The target was a 4-phosphopantetheinyl transferase from Glaciihabitans.

Target sequence: MARTLQPADRAEALAALSAHEQGRLDATPRHKQDDFLAGRLLLRRLVTELTGDADVEIVAKCPDCGGPHGQPTVPDSTVWLSLSHGVDAVVAAASLEGRVGVDVERLDQPEALEAIRSLTGEATTQRWTRVEAILKADGRGLRVDPSQVVIEGDTGWVRGEATRYALEERELAPGLRASLAAEF

Starting nanobody, numbered sequentially along the chain: QVQLQESGGGLVQAGDSLRLSCAASGRNIAAFNMGWFRQAPGKEREFVAGIEGIYGSTHYADFVKGRFTISRDNVKNTVYLQMNSLKPEDTAVYYCAAGPSWSEGFGPEDYEYWGQGTQVTVSS

The predicted pose of the binder on its target:
């Protein structure tokens, strides 16, 4: 379902886009354009709140192939970012203290449950949002199979890696859950 | 680590239908944004249709105008493009692509794995 921005927020998001981001917006199907804009607006507002810098460049360079599908970053900054587009929601997270990943999902949708079961063997959206948040914080994209994610209590990690993530969860609305993974 | 193989292309007449298939191996496609792109001679590769992540949300380029339908079969690990009411301007090589489920874009650069392509030719 497409997200629609209020005119003032849309204008703010548009005014802040880099030339590269404008090109990405232009290539985006019309009904998805406001979702893209909302993501960039949230990321810029968070960076400004944490650092005080209002004019930041956000890039999403994949560390493996160089393409624009990597985790969002701010060049020359210590801020870590994550962004999730879910059904009816856009959620962002930022930290000055280490890697973060965020994922937002609608709970227990039939089609999603079937996909999650095929990926993990377990059919709960709640576990999936935690797995996805960890993978986003890890940042390696398609190279990490979801089955490699280990969760024990409120701690998660990718098998073979030393980095550990503290997990937090919030229900944003009935049936809409966000999971945060934060490096510690 | 993902391998994609397209099939189902061919020569058809305007107004005909054709169904493309993309068989995936190596990884479960439910973890990916899957897409179809096309490239006509002398033109850049352009987005046709996509199906996203675990929800299977579908998206189409504006020129599709309801003529094409993307779908997937998680059991067969296969993505389909049903193309109806074909026009000569649909003539192109059609590519299947897989990209990370968190990618925000629909350009070729937002997809990491690609098939070899299948030719679709629509005669008038």
């Amino acid at each position: 379902m497409a997200r629609t921005l209020q005119p003032a927020d849309r204008a703010e998001a548009l005014a802040a886009l880099s030339a590269h981001e404008q090109g990405r917006l232009d290539a985006t199907p019309r009904h998805k354009q406001d979702d893209f804009l909302a993501g960039r607006l949230l990321l810029r507002r968070l960076v400004t709140e944490l650092t005080g810098d209002a004019d930041v460049e956000i890039v999403a360079k994949c560390p493996d192939c160089g393409g624009p599908h990597g985790q969002p970053t701010v060049p020359d900054s210590t801020v870590w970012l994550s962004l999730s587009h879910g059904v009816d929601a856009v959620v962002a997270a930022a930290s000055l203290e280490g890697r973060v990943g965020v994922d937002v999902e609608r709970l227990d949708q039939p089609e999603a449950l079937e996909a999650i079961r095929s990926l993990t063997g377990e059919a709960t959206t709640q576990r999936w949002t935690r797995v996805e948040a960890i993978l986003k914080a890890d940042g390696r994209g398609l190279r990490v199979d979801p089955s490699q994610v280990v969760i024990e209590g409120d701690t998660g990690w990718v098998r073979g890696e030393a980095t550990r993530y503290a997990l937090e969860e919030r229900e944003l609305a009935p049936g809409l859950r966000a999971s945060l993974a934060a490096e510690f | 680590q993902v391998q994609l193989q397209e099939s189902g292309g061919g020569l058809v007449q305007a107004g005909d239908s054709l169904r493309l298939s993309c068989a995936a191996s190596g990884r479960n496609i439910a973890a990916f944004n899957m897409g179809w792109f096309r490239q006509a001679p002398g033109k850049e590769r352009e987005f046709v249709a996509g199906i996203e992540g675990i929800y299977g949300s579908t998206h189409y380029a504006d020129f599709v105008k309801g003529r094409f339908t993307i779908s997937r079969d998680n059991v067969k690990n296969t993505v389909y493009l049903q193309m109806n009411s074909l026009k000569p301007e649909d003539t192109a090589v059609y590519y299947c692509a897989a990209g990370p489920s968190w990618s925000e874009g629909f350009g070729p650069e937002d997809y990491e794995y690609w098939g070899q392509g299948t030719q679709v030719t629509v005669s008038s």

Nothing here was measured in an assay: the structures and all effects on binding were predicted by a model.

## Step 1: F106->L

We began in CDR3, where the nanobody's F106 lay against T28, P29 and K32 of the target. Changing it to leucine left predicted binding about the same, so the starting design remained the template, the best design so far. Leucine retained only the contact with P29, but a salt bridge appeared between binder E52 and target K32 and may have compensated.

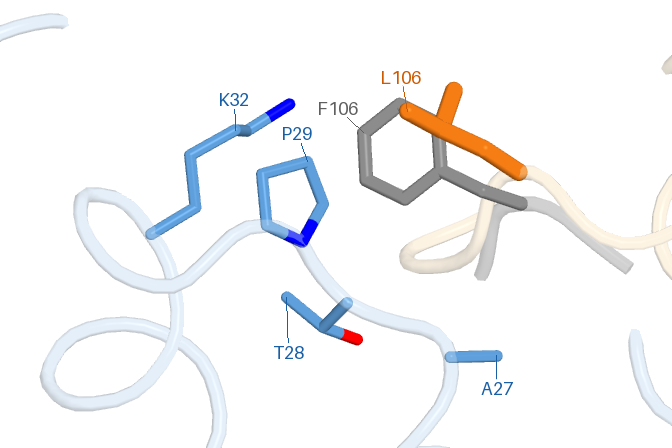
F106->L near target A27, T28, P29 and K32, with the old side chain in gray, the new one in orange and target residues in blue. Only one of the repeated predictions is pictured each time, with dashes for its possible hydrogen bonds; the text counts only contacts that most of the models share.

## Step 2: I54->F

In CDR2, I54 sat in a hydrophobic patch formed by the target's A112, A115, I116 and W128. Phenylalanine came out behind in the prediction and was dropped. The model could not place this variant reliably, so its contacts were unknown. Possibly the rigid ring was too bulky for the patch.

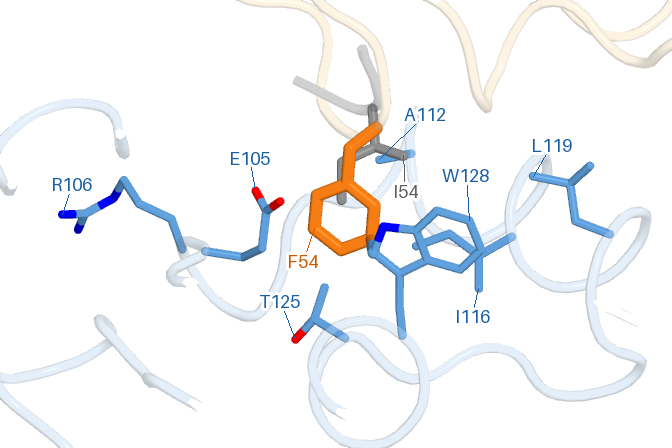
I54->F among target A112, I116, L119 and W128.

## Step 3: N28->H + W102->N

N28 in CDR1 hydrogen-bonded to target S118 and touched L119. W102 in CDR3 hydrogen-bonded to the backbone of target H69 and leaned on K136 and G141. Replacing both made little computed difference, and the template stayed. Histidine still touched S118 and L119, without the hydrogen bonds, while asparagine only grazed H69 and K136. The contacts did not explain why these losses cost so little.

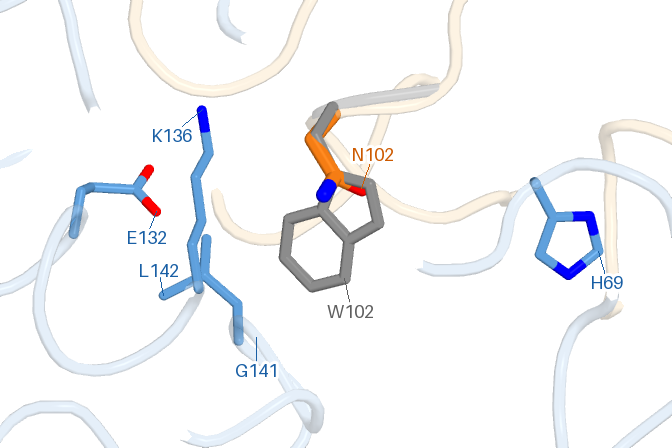
W102->N near target H69, K136 and G141.

## Step 4: R27->M

R27 in CDR1 formed a salt bridge with target D145 and a hydrogen bond to the backbone of L142. With methionine, the design came out level in the prediction and was not adopted. The new side chain found no lasting partner, suggesting that the arginine's interactions had contributed little.

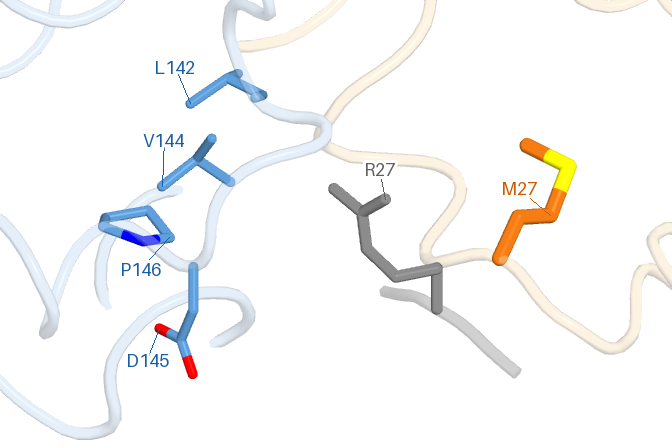
R27->M beside target L142 and D145.

## Step 5: Y55->W + Y113->D

Y55 in CDR2 touched target E105, R106, Q109 and A112, hydrogen-bonding to E105 and the R106 backbone. Y113 in CDR3 rested on target L142. The pair was computed to be roughly neutral, leaving the template unchanged. Tryptophan kept the bond to E105 and reached T125 but lost R106, while aspartate made no stable contact. One aromatic ring could apparently stand in for another at position 55.

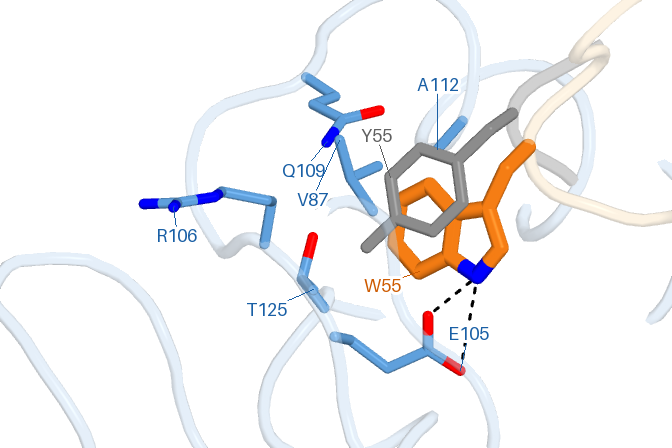
Y55->W near target E105, R106, Q109, A112 and T125.

## Step 6: D110->E

D110 in CDR3 formed a salt bridge with the target's R24. Lengthening it to glutamate was predicted to improve binding, and this design became the template. The salt bridge survived, and the backbone at 110 now hydrogen-bonded to target H69, as did binder E112. Binder W102 also reached target R140. The extra methylene may have let the loop settle against the target while still holding R24.

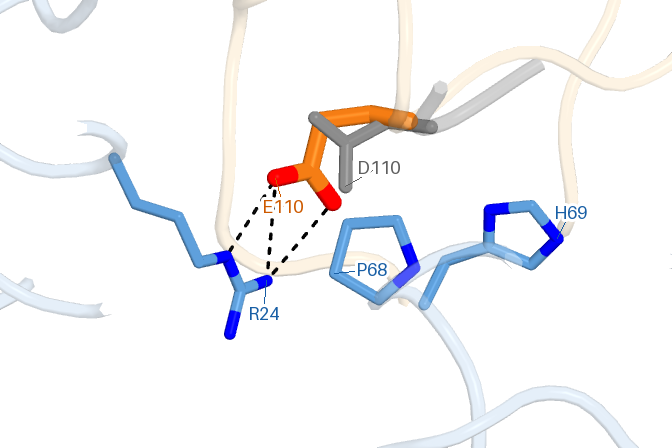
D110->E with target R24, P68 and H69.

## Step 7: G105->W + Y111->T

Both CDR3 residues made only glancing contact, G105 with target R24 and Y111 with target H69. Together, the mutations were computed to be strongly unfavorable and were discarded. Tryptophan found no steady partner, threonine still only brushed H69, and binder W102 and E109 lost their hydrogen bonds to H69. The loop had probably been distorted, though this step could not separate the two mutations.

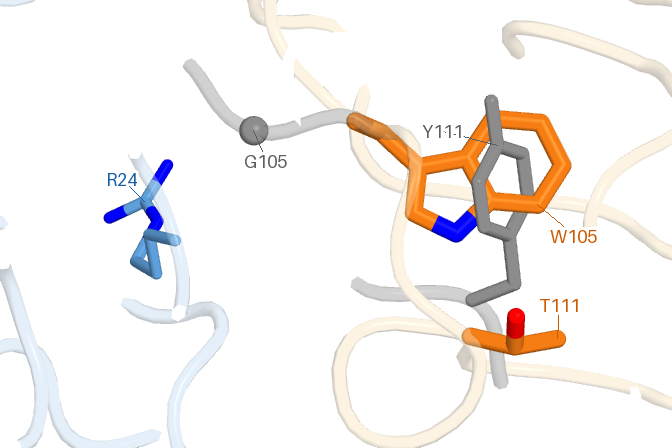
G105->W + Y111->T with target R24.

## Step 8: Y55->F

In the current template, Y55 touched target E105, Q109 and A112 and hydrogen-bonded to the R106 backbone. Removing its hydroxyl had no clear effect on predicted binding, so tyrosine stayed. Phenylalanine lost the hydrogen bond but added packing against target T125 and W128. The hydroxyl appeared dispensable as long as a ring covered this surface.

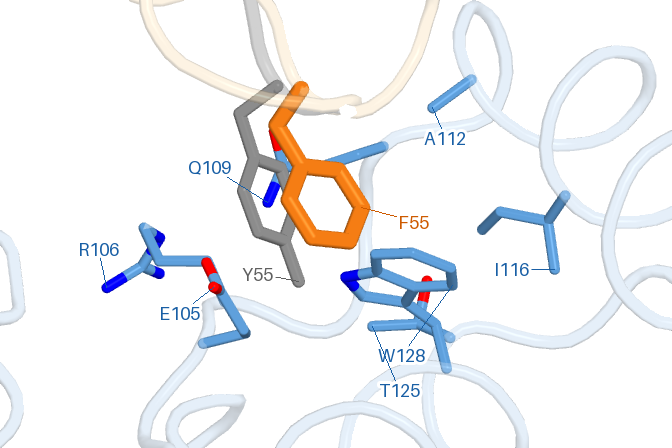
Y55->F among target E105, R106, A112, T125 and W128.

## Step 9: F106->I

We returned to F106, still lying across target T28, P29 and K32. Isoleucine was predicted to impair binding and was rejected. Like leucine, it touched only P29, so lost packing alone did not account for the difference. Isoleucine branches next to the backbone, which might have suited the loop less well, although the template had also changed since step 1.

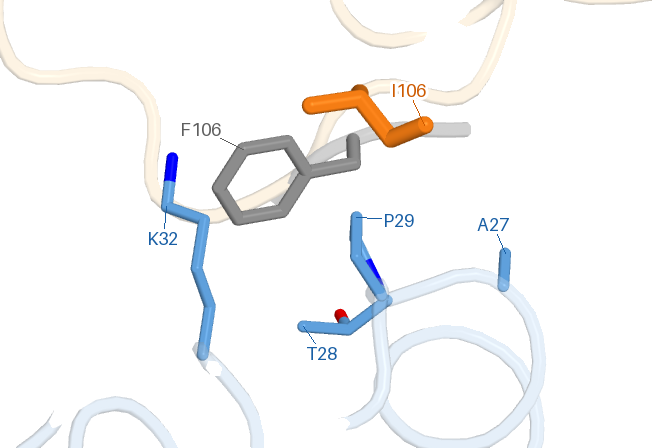
F106->I beside target T28, P29 and K32.

## Step 10: E110->Y

E110 paired with target R24, and its backbone hydrogen-bonded to target H69. The tyrosine variant came out behind in the prediction, so glutamate was retained. The ring rested on target P68, but both polar interactions were gone. That packing was probably a poor substitute for a negative charge facing an arginine.

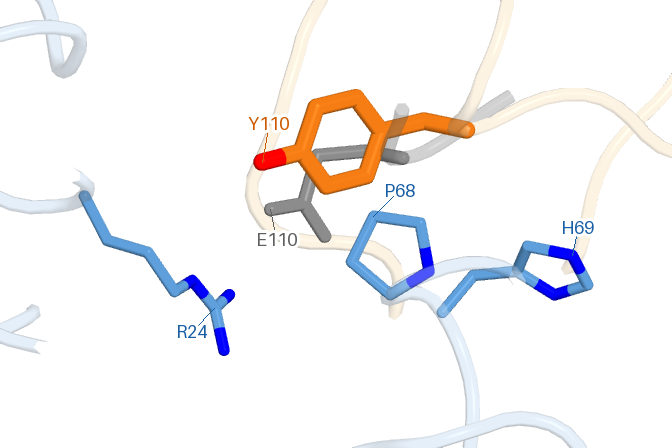
E110->Y near target R24, P68 and H69.

## Step 11: G105->D

This time G105, which just skimmed target R24, was changed alone. Aspartate was predicted to impair binding severely, and glycine stayed. Yet the new side chain formed salt bridges with target R24 and R40 and touched F36. Meanwhile, binder P100 lost its contact with target H69, and W102 lost its hydrogen bond there, as in step 7. Glycine can adopt backbone angles that other residues resist, and the loop likely needed that freedom more than new salt bridges.

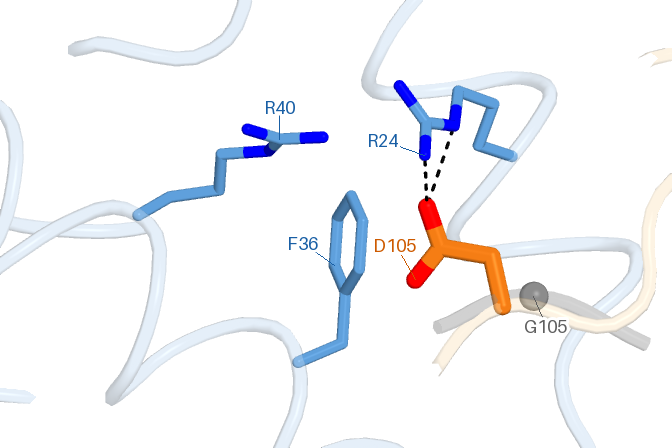
G105->D among target R24, F36 and R40.

## Step 12: S57->R

S57 in CDR2 had no consistent contact with the target. Arginine came out ahead in the prediction and joined E110 in the template. It formed a salt bridge with target E105, hydrogen-bonded to the H85 backbone and lay against G86 and V87. A long, positive side chain seemed well suited to reaching this acidic spot, even though binder E52 now sat near the like-charged E105.

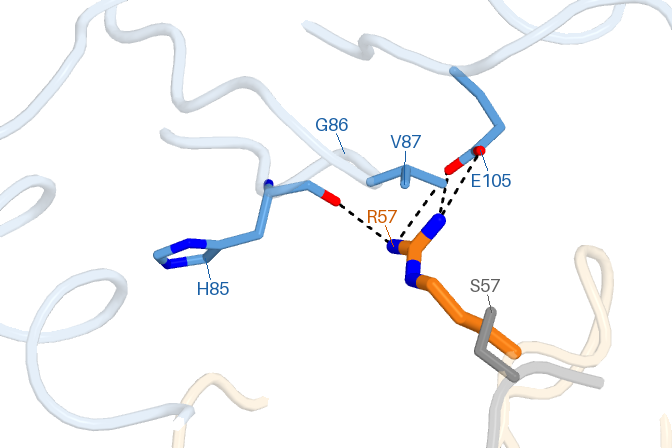
S57->R with target H85, G86, V87 and E105.

## Step 13: A31->G

A31 in CDR1 lightly touched the target's L119 and L142. Trimming it to glycine was computed to be unfavorable, and alanine was kept. The contacts were essentially unchanged and offered no explanation. Perhaps the methyl group had filled a small hydrophobic gap or restrained the loop.

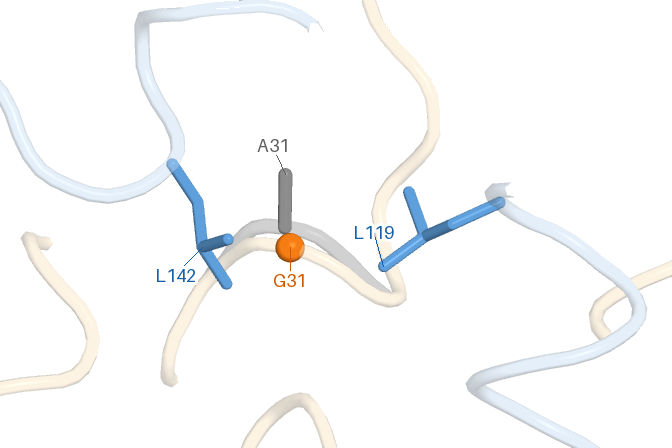
A31->G near target L119 and L142.

## Step 14: H59->R + F106->V

By now H59 in CDR2 only brushed target K32, while F106 still covered target T28, P29 and K32. This combination fell behind in the prediction and was set aside. Arginine gained no stable contact, and valine touched only target A27. Valine branches near the backbone as isoleucine does, and arginine brought positive charge toward a basic stretch of the target, so either could have been responsible.

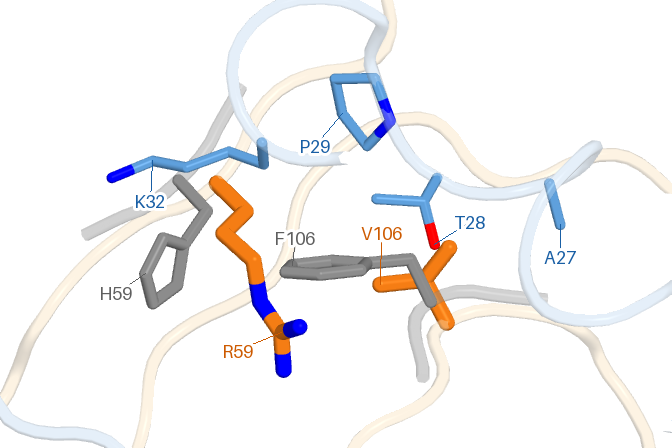
H59->R + F106->V near target A27, T28, P29 and K32.

## Step 15: Y111->W

Y111 in CDR3 had only a faint contact with target H69. Tryptophan neither helped nor hurt appreciably in the prediction, and the template stood. The larger ring made the same marginal contact, suggesting that extra bulk here had little to engage.

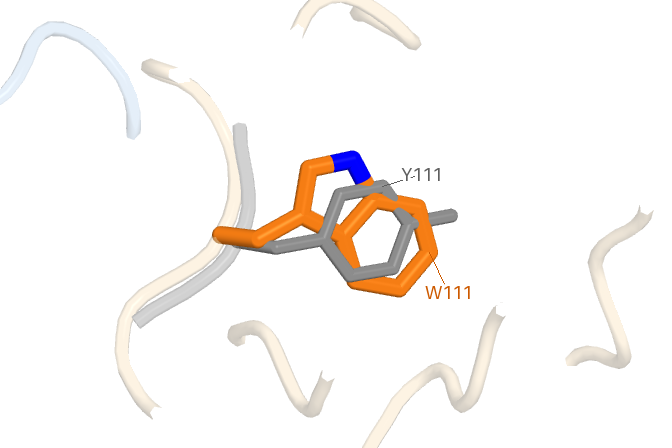
Y111->W, with no target residue close enough to be drawn.

## Step 16: G56->P + H59->T

In CDR2, G56 made no lasting contact and H59 grazed target K32. The two mutations together were computed to be favorable, and both entered the template. Proline rested against target E111, threonine packed against K32, and binder E52 no longer crowded target E105. Proline may have stiffened the loop while the smaller threonine fitted more snugly, but neither was tested alone.

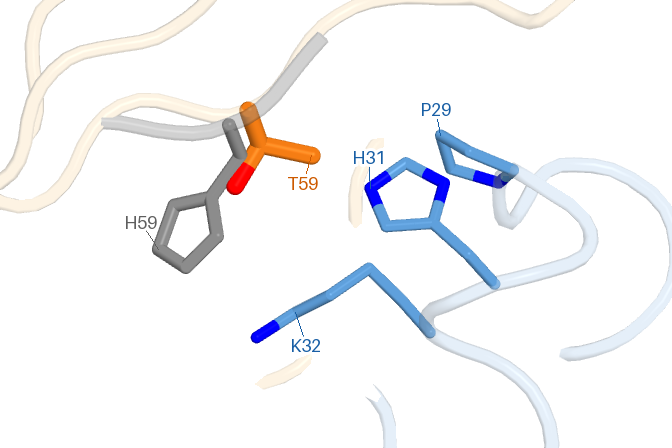
H59->T beside target P29, H31 and K32.

## Step 17: Y113->A

Y113 in CDR3 now made only slight contact with target R143. Predicted binding was essentially unchanged with alanine, which was not carried forward. Alanine had no steady target contact, and binder E112 lost both its hydrogen bond to target H69 and its unfavorable proximity to D64. As in step 5, the tyrosine appeared to matter little.

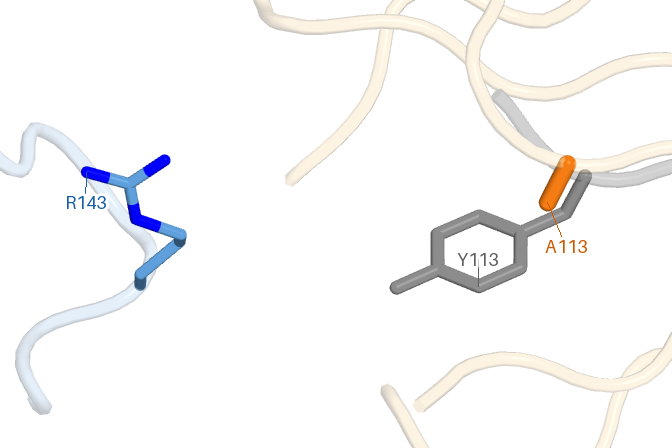
Y113->A near target R143.

## The resulting design

The best design was the template from step 16, carrying G56->P + S57->R + H59->T + D110->E. It came out far ahead of the starting nanobody in the prediction, with a confidently modelled interface.

Final sequence: QVQLQESGGGLVQAGDSLRLSCAASGRNIAAFNMGWFRQAPGKEREFVAGIEGIYPRTTYADFVKGRFTISRDNVKNTVYLQMNSLKPEDTAVYYCAAGPSWSEGFGPEEYEYWGQGTQVTVSS

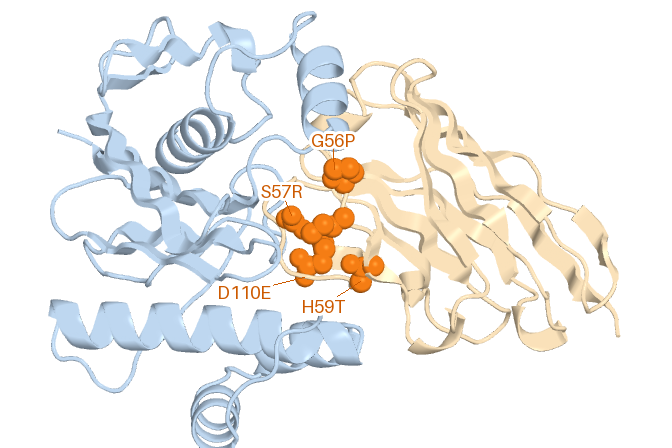
The final complex, with the target in pale blue, the binder in pale orange and the side chains that differ from the start as orange spheres.

## What this target wanted

In CDR2, the predictions favored isoleucine over phenylalanine at 54, against the target's hydrophobic A115, I116, L119 and W128. Position 55 accepted each aromatic ring tried. Arginine at 57 supplied a positive partner for target E105, and proline at 56 with threonine at 59 was favored as a pair. In CDR1, alanine at 31 was preferred to glycine.

In CDR3, the predictions favored an acid at 110, preferably glutamate, facing target R24, along with glycine at 105. Position 106, over target P29, did best with phenylalanine or leucine. The modelled interface also included binder E104 paired with target R40, binder D62 paired with target R30, and several CDR3 contacts around target H69, though 104 and 62 were never varied. Positions 27 and 113 tolerated substitution, as did 28 and 102 together, and 111 accepted tryptophan.

The predictions argued against removing the charge at 110, against isoleucine and possibly valine at 106, and above all against replacing glycine 105, even with a residue that made attractive salt bridges of its own.